# Nanobody substitutions against a Propionibacteriaceae endonuclease

A glutamate lay at the heart of this site, on a stretch of β-strands it shared with valines, a tryptophan and several basic residues. The target was a DNA/RNA non-specific endonuclease from Propionibacteriaceae, possibly one domain of it, and the binder was a nanobody. All complexes described here were modeled, and all binding outcomes were predicted from those models rather than measured.

Target sequence: MAGSTRALAKGSMGAFHKLLDPLLRVPRAVAGEADELARIAKKMDVDSITRKGRNLAVSKNGWRHTLDSQGRTIRVEQPNLKLNKTTKRSATNQTRAGGKDRLPTDEGGHYGGRRFEGPTHEFNHFAQNMNLNRGAYKRLENEWERLIETGNDVRVEITPRFRGDSLRPRKLEVVYWVGNQGYAQTFNNAAGG

Starting nanobody: QVQLQESGGGLVQAGGSLRLSCAASGSISDNDMFGWYRQAPGKEREFVAAISWGGSQFYADSVKGRFTISRDNAKNTVYLQMNSLKPEDTAVYYCAVLKQTGGGEEYWGQGTQVTVSS

Backbone model:
């Protein structure tokens, strides 16, 4: 067992992050990487992987996740949120979220909910405090569902914030739009919301 | 509890630039976000930009690439740099603090007029 949470958390990364790790470690695009990213995208069942500055952006089902050099999701975007009522949940991915940085009060959560066609991949999961999962964030997702069902266009942007090299986000900074009306919320990923 | 004062509005020709400022005082926490909104005559107020305490920036599609939100923690001031202005940017611009404590209260300034002429 590695001696630090960073070492343990890195050792628990899934196959998708391990395939991307060499490309995540370089600070900008290199020759030939577009072909390699296309091969990885096909192998891992995502729509595309593209260079975004020093980071990589992964697109699936209209969701875009930006990954930093540690493979953490540091930005999530969905410009046209849609309902999907047939998506199965993955209990295994939920229990593995956050790796060794997971707290006893955490549950597996999705940055983009499965009801909104959020990807099943590890990059869309995080260790979520159970009060946040059962409370404020769930209420926001329920409101998004209601808005879509009543005919509104919804756009979502989420920025997870981390302390140091932790794989567990300490807060989520969210802005969403209903048409041209924008709303901002910050969620603490700690007990008590 | 939170007081906001906008400044920097005015008349500018299309293609020009303006920088809005918003000085804040009162009880502001590291979970709160600063936002800029605007309201044109006969239209609903709309979101322009927001910045988190940690510096995360969010923009409406209509201003992305032209407007930049920033903050100066030493002066407790938020700025909106508006470049490549268009007549459709004409509006009263409001600074807001979007609190996440106390039930999600919103505090607003009185607004500053921006007029973009052709």

Residues were numbered sequentially along each chain, not by an antibody scheme. The nanobody's CDR2 faced that glutamate, E173, along with target R75, R155 and R161. CDR1 and CDR3 met target A184 and T186, while framework F47 lay against target V175 and W177. Each variant was built on the current lead, initially the starting nanobody, and compared with it.

## S52E and F58M

In CDR2, S52 hydrogen-bonded to target E173, and F58 packed against target R75, E157, E173 and V175. Predicted binding was far weaker with these substitutions, and the model found no reliable pose. A glutamate at 52 may have repelled E173, while a flexible methionine may have been a poor replacement for the flat ring.

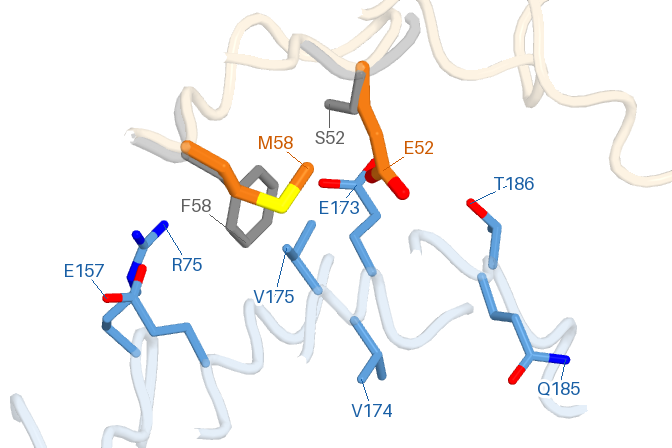
S52E and F58M overlaid on the lead's pose near R75, E157, E173 and V175, with old side chains gray, new ones orange and target residues blue. In every panel, a dashed line is a polar contact in that particular model; the discussion ignores those that don't recur across predictions.

## S52T and Q100S

S52 lay against target E173, and Q100 in CDR3 packed on target Q185 and T186 while hydrogen-bonding to the backbone of A184 and T186. The calculation strongly disfavored this variant and left its placement uncertain. Threonine kept a hydroxyl, but its extra methyl could have crowded E173; serine's shorter reach at 100 was another possible cost.

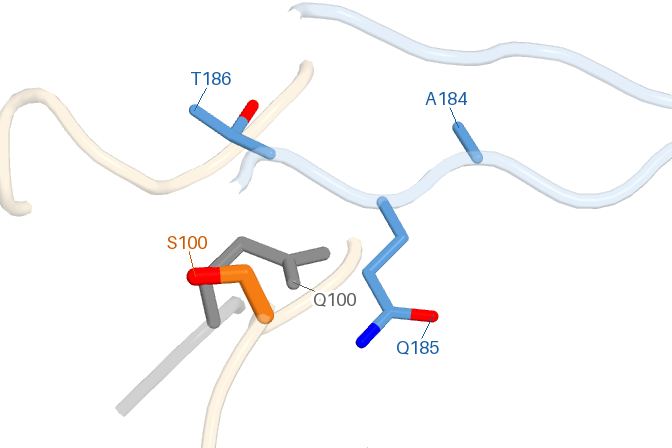
Q100S beside target A184, Q185 and T186.

## D30E and M33H

In CDR1, the backbone of D30 hydrogen-bonded to target K171, and M33 packed on target E173 and A184. The pair underperformed by a wide margin in silico, with no dependable complex. Since D30E preserved the charge, the polar histidine replacing a hydrophobic methionine seemed the likelier cause.

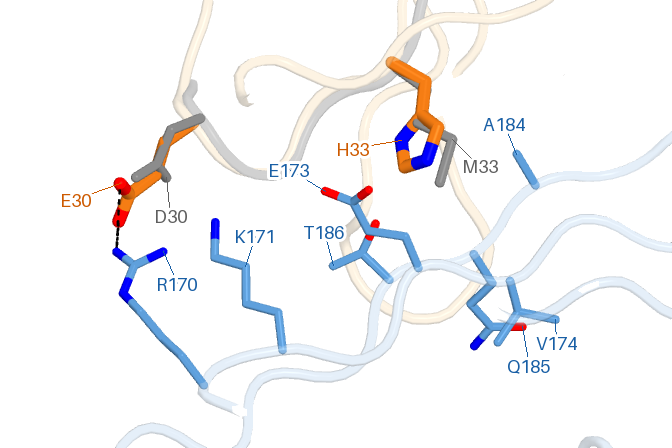
D30E and M33H near target K171, E173 and A184.

## G54F and Q100S

G54 in CDR2 reached target R161 through a backbone hydrogen bond, and Q100 lay along target A184 to T186. This variant was predicted to bind better and became the current lead.

F54 packed on target R161 and K171, whose long side chains offered a plausible resting place for an aromatic ring. S100 retained the hydrogen bond to the T186 backbone. Elsewhere, binder M33 gained contact with target V175, and D30 lost its backbone bond to K171. The new ring was an appealing explanation, although neither substitution was tested alone. Serine's tolerance at 100 here also cast suspicion on S52T in the earlier pairing.

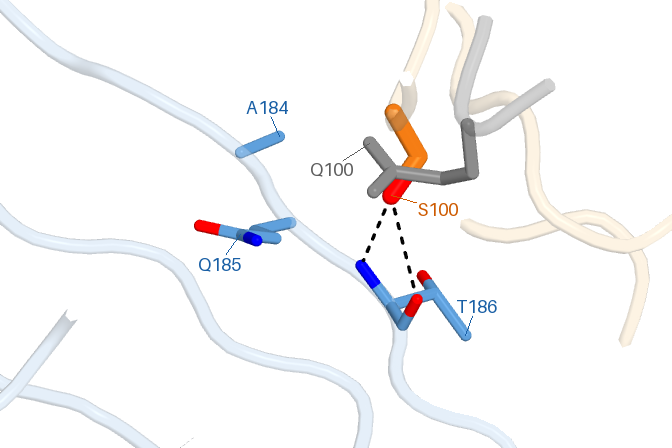
Q100S with target A184, Q185 and T186.

## S52T and F58Y

Binder S52 and F58 both touched target E173, with the ring also covering R75, E157 and V175. By the model, the variant was much less likely to bind, and no convincing pose emerged. Both substitutions added only a small group, a methyl or a hydroxyl, suggesting little spare room at one or both positions.

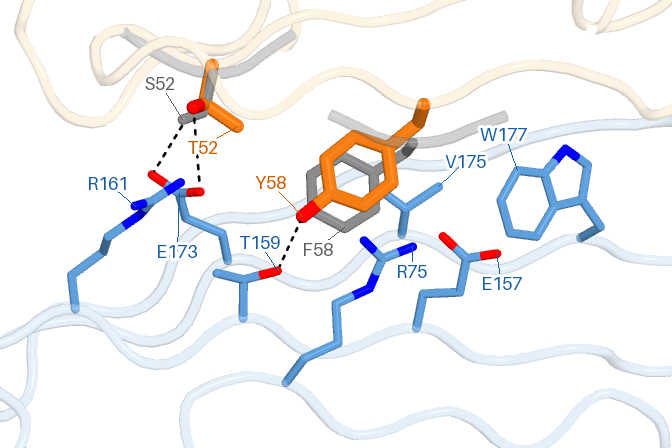
S52T and F58Y among target R75, E157, E173 and V175.

## S56T and F58L

S56 in CDR2 packed on target T159 and hydrogen-bonded to R161 and E173, next to the patch under F58. Predicted binding fell sharply, and the nanobody could not be placed reliably. Branching at 56 may have turned the hydroxyl away from its partners, and leucine offered less flat surface than phenylalanine.

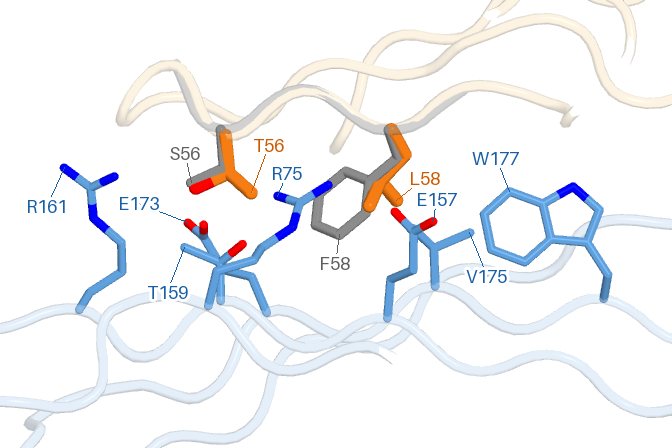
S56T and F58L overlaid on the lead's pose near target T159, R161, E173 and V175.

## N31Y and M33Y

N31 in CDR1 hydrogen-bonded to target K171 and, through its backbone, to T186; M33 rested on target E173, V175 and A184. The double tyrosine variant was heavily disfavored by the calculation and had no settled pose. Tyrosine may have been too long for the bonds made at 31, or its hydroxyl may have fitted poorly at 33.

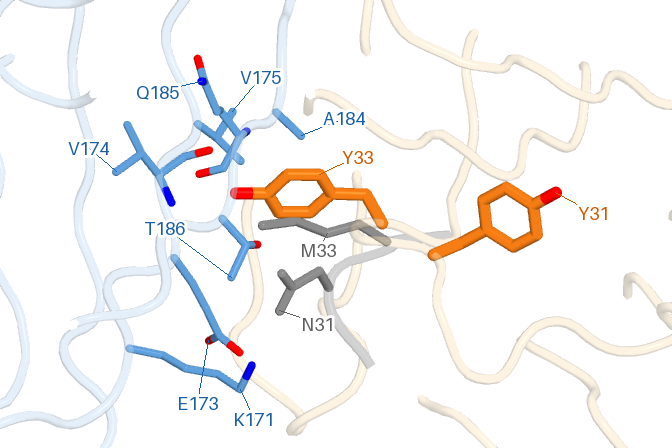
N31Y and M33Y overlaid on the lead's pose near target K171, E173, A184 and T186.

## F54G and S100R

Binder F54 covered target R161 and K171, and S100 bonded to the target's T186 backbone. The variant was predicted to bind far worse, without a trustworthy pose. Glycine gave up the ring's packing, but the starting nanobody had docked with G54. Its only difference from this variant was at 100, suggesting that arginine's bulk or charge was a liability there.

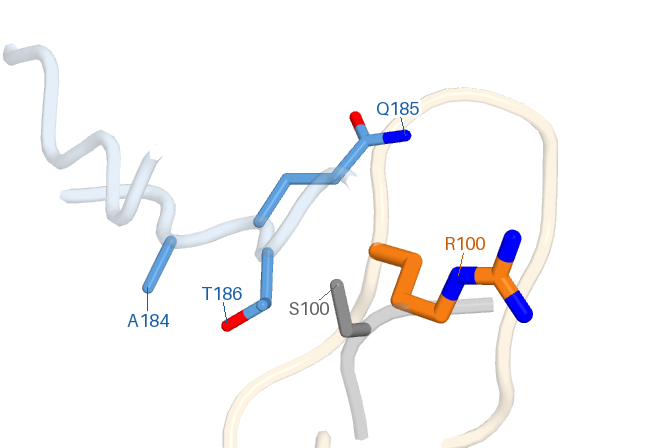
S100R next to target A184, Q185 and T186.

## N31I and F58L

N31 linked target K171 and T186, while F58 lay over the patch around target V175. This combination greatly underperformed in silico, and its binding mode was unresolved. Isoleucine had no side-chain group to hydrogen-bond with K171, and leucine again removed the ring, so either could have been responsible.

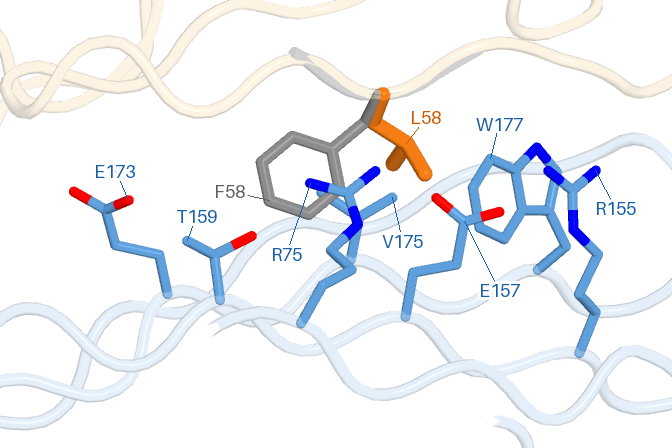
F58L overlaid on the lead's pose near target R75, E157, E173 and V175.

## M33H and K99F

M33 packed on target E173, V175 and A184, whereas K99 in CDR3 had no consistent target contact. Predicted binding was much weaker, with no reliable docking. This second setback involving H33 suggested that a polar ring suited the partly hydrophobic patch poorly, though F99 could also have altered CDR3's shape.

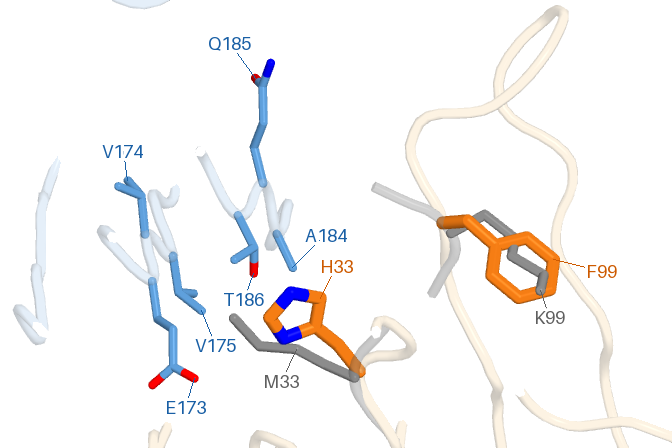
M33H and K99F overlaid on the lead's pose, with target E173, V175 and A184.

## F58V and S100N

F58 spanned target R75, E157, E173 and V175, and S100 bonded to the backbone of target T186. The model rated the variant far less likely to bind and did not settle on a pose. Valine was probably too short to cover the ring's footprint; the effect of N100 could not be separated out.

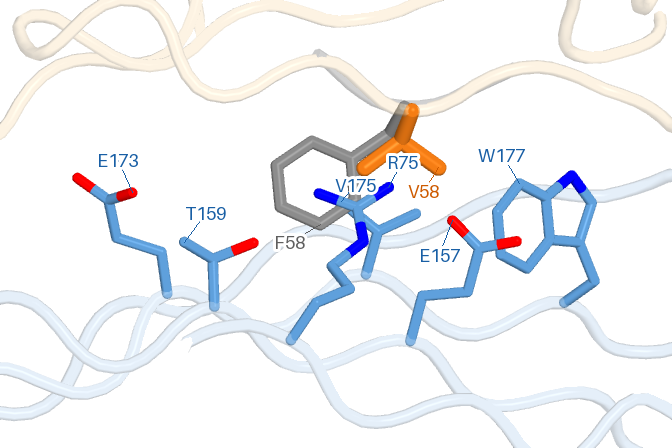
F58V overlaid on the lead's pose near target R75, E157, E173 and V175.

## S52G and S56L

Both serines hydrogen-bonded to target E173, and S56 also bonded to R161. The calculation disfavored their replacement by a large margin, yielding no credible complex. Neither glycine nor leucine had a hydroxyl, so the target's carboxylate may have been left without partners as the surfaces closed.

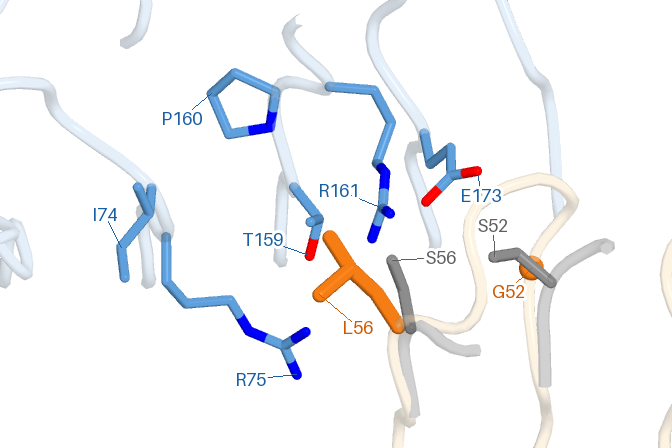
S52G and S56L overlaid on the lead's pose near target T159, R161 and E173.

## F58L and Y59K

Beside the F58 ring and its patch around target V175, Y59 made a backbone hydrogen bond to target R155. The variant was predicted to bind much worse and lacked a well-defined pose. Lysine could in principle have kept that bond but added positive charge near R155. The loss of F58 remained a suspect too, as every pairing with F58L had fared poorly.

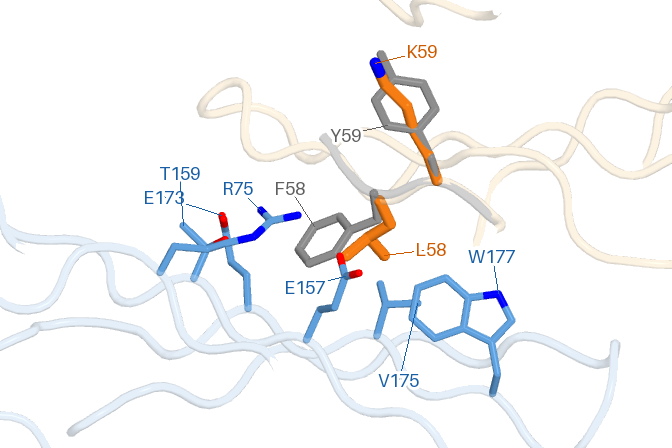
F58L and Y59K overlaid on the lead's pose, with target R75, E157 and V175.

## D30L and N31S

In the current lead, D30 formed a salt bridge with target K171, and N31 bonded to both K171 and T186. Predicted binding dropped steeply, leaving the pose in doubt. Leucine removed the negative charge and serine shortened the neighboring side chain, which may together have released K171.

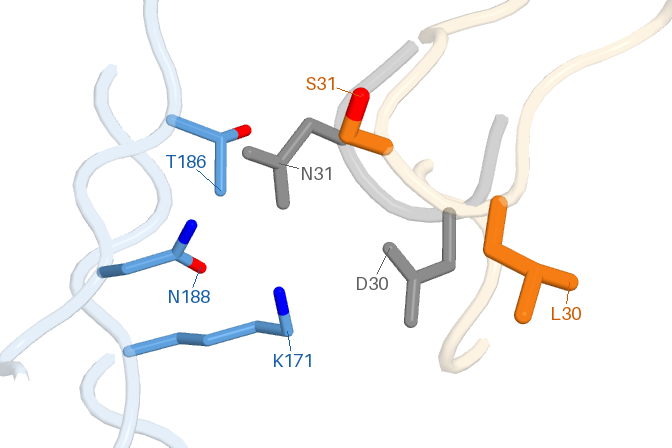
D30L and N31S overlaid on the lead's pose near target K171, T186 and N188.

## N31E and Q57Y

N31 sat between target K171 and T186, and Q57 in CDR2 hydrogen-bonded to target R75 through its backbone. In silico, the variant underperformed severely and produced no dependable pose. The contacts did not readily explain this, since glutamate might have paired with K171 and tyrosine could have kept the backbone bond.

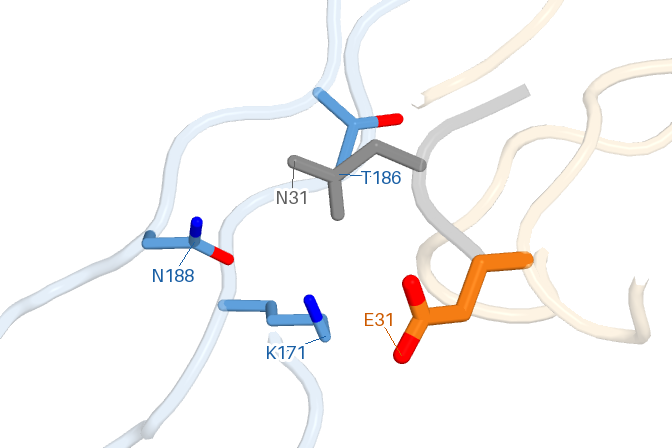
N31E overlaid on the lead's pose near target K171, T186 and N188.

## M33F and G104S

M33 lay on target E173, V175 and A184, while G104 in CDR3 made no lasting target contact. The calculation favored this variant, and it became the current lead.

F33 packed on target E173, A184 and Q185, trading the V175 contact for one with Q185. Binder L98 lost its packing on A184, and S104 made no steady contact. A nonpolar ring may have filled this patch well where the more polar histidine and tyrosine had not, although an indirect contribution from S104 remained possible.

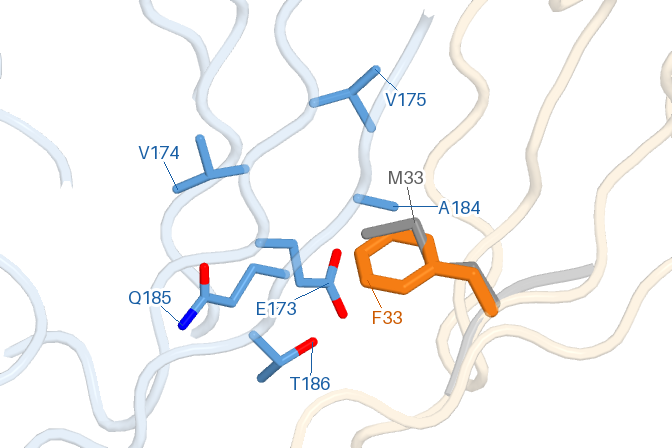
M33F against target E173, V175, A184 and Q185.

## D30S and L98N

D30 was salt-bridged to target K171, and L98 in CDR3 only grazed target A184. The variant was far less likely to bind, by the model. S30 merely brushed K171, N98 stayed marginal at A184, and framework F47 lost its packing on target V175. Losing the charge pair was a plausible cause, consistent with the D30L variant, but N98 could also have disturbed CDR3.

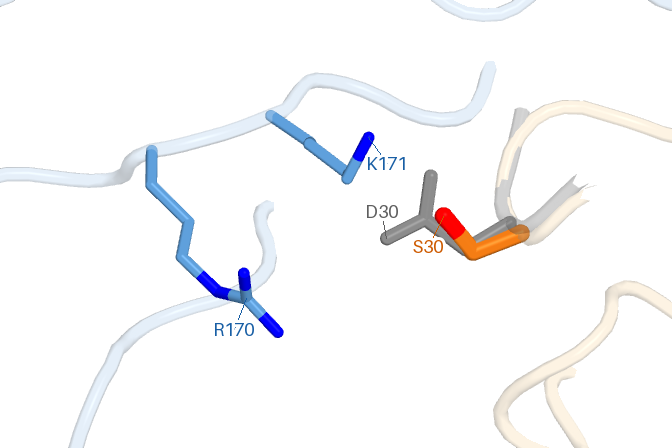
D30S beside target R170 and K171.

## F33M and Q57R

F33 packed on target E173, A184 and Q185, and the Q57 backbone bonded to target R75. Predicted binding was weaker, so the current lead stayed.

M33 returned to E173, V175 and A184, and R57 kept the backbone bond. Binder N31 gained a hydrogen bond to target N188 and L98 regained A184, but S100 lost both its bond and its packing at T186. The result fitted a preference for phenylalanine at 33, though placing another arginine near R75 may also have counted.

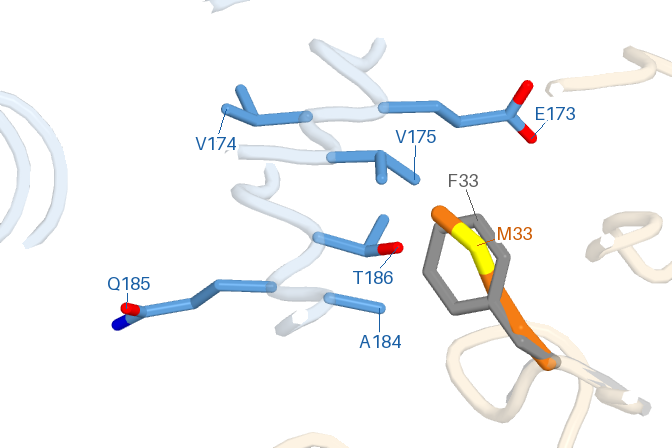
F33M with target E173, V175, A184 and Q185.

## What the predictions favored at this site

The best design carried M33F, G54F, Q100S and G104S. It was predicted to bind far better than the starting nanobody, and its interface was modeled with confidence.

Final nanobody: QVQLQESGGGLVQAGGSLRLSCAASGSISDNDFFGWYRQAPGKEREFVAAISWFGSQFYADSVKGRFTISRDNAKNTVYLQMNSLKPEDTAVYYCAVLKSTGGSEEYWGQGTQVTVSS

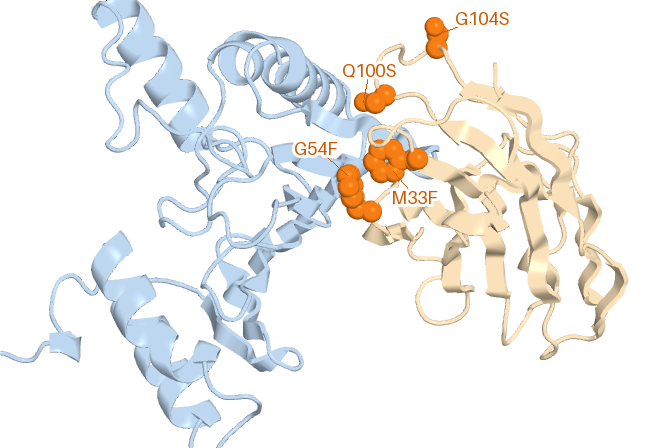
The whole final complex, with the target pale blue, the binder pale orange and side chains that differ from the start as orange spheres.

Because substitutions came in pairs, preferences at single positions were inferences. The predictions favored small, unbranched hydroxyl side chains, S52 and S56, around target E173. They favored phenylalanine at three binder positions: 58 over target R75, E157, E173 and V175; 54 against R161 and K171; and 33 against E173, A184 and Q185. At the edge, acidic D30 and polar N31 suited target K171, and a small serine at 100 was compatible with T186.

Binder framework residues also carried the interface but were never varied. F47 packed on target V175 and W177, Y37 and R45 bonded to G182 and Q181, and D61 and K64 formed salt bridges with R155 and E157.

The calculations argued against replacing F58, even with tyrosine, and against enlarging or removing either serine at E173. They also disfavored variants that neutralized D30, replaced N31, put histidine or tyrosine at 33, or put arginine at 100.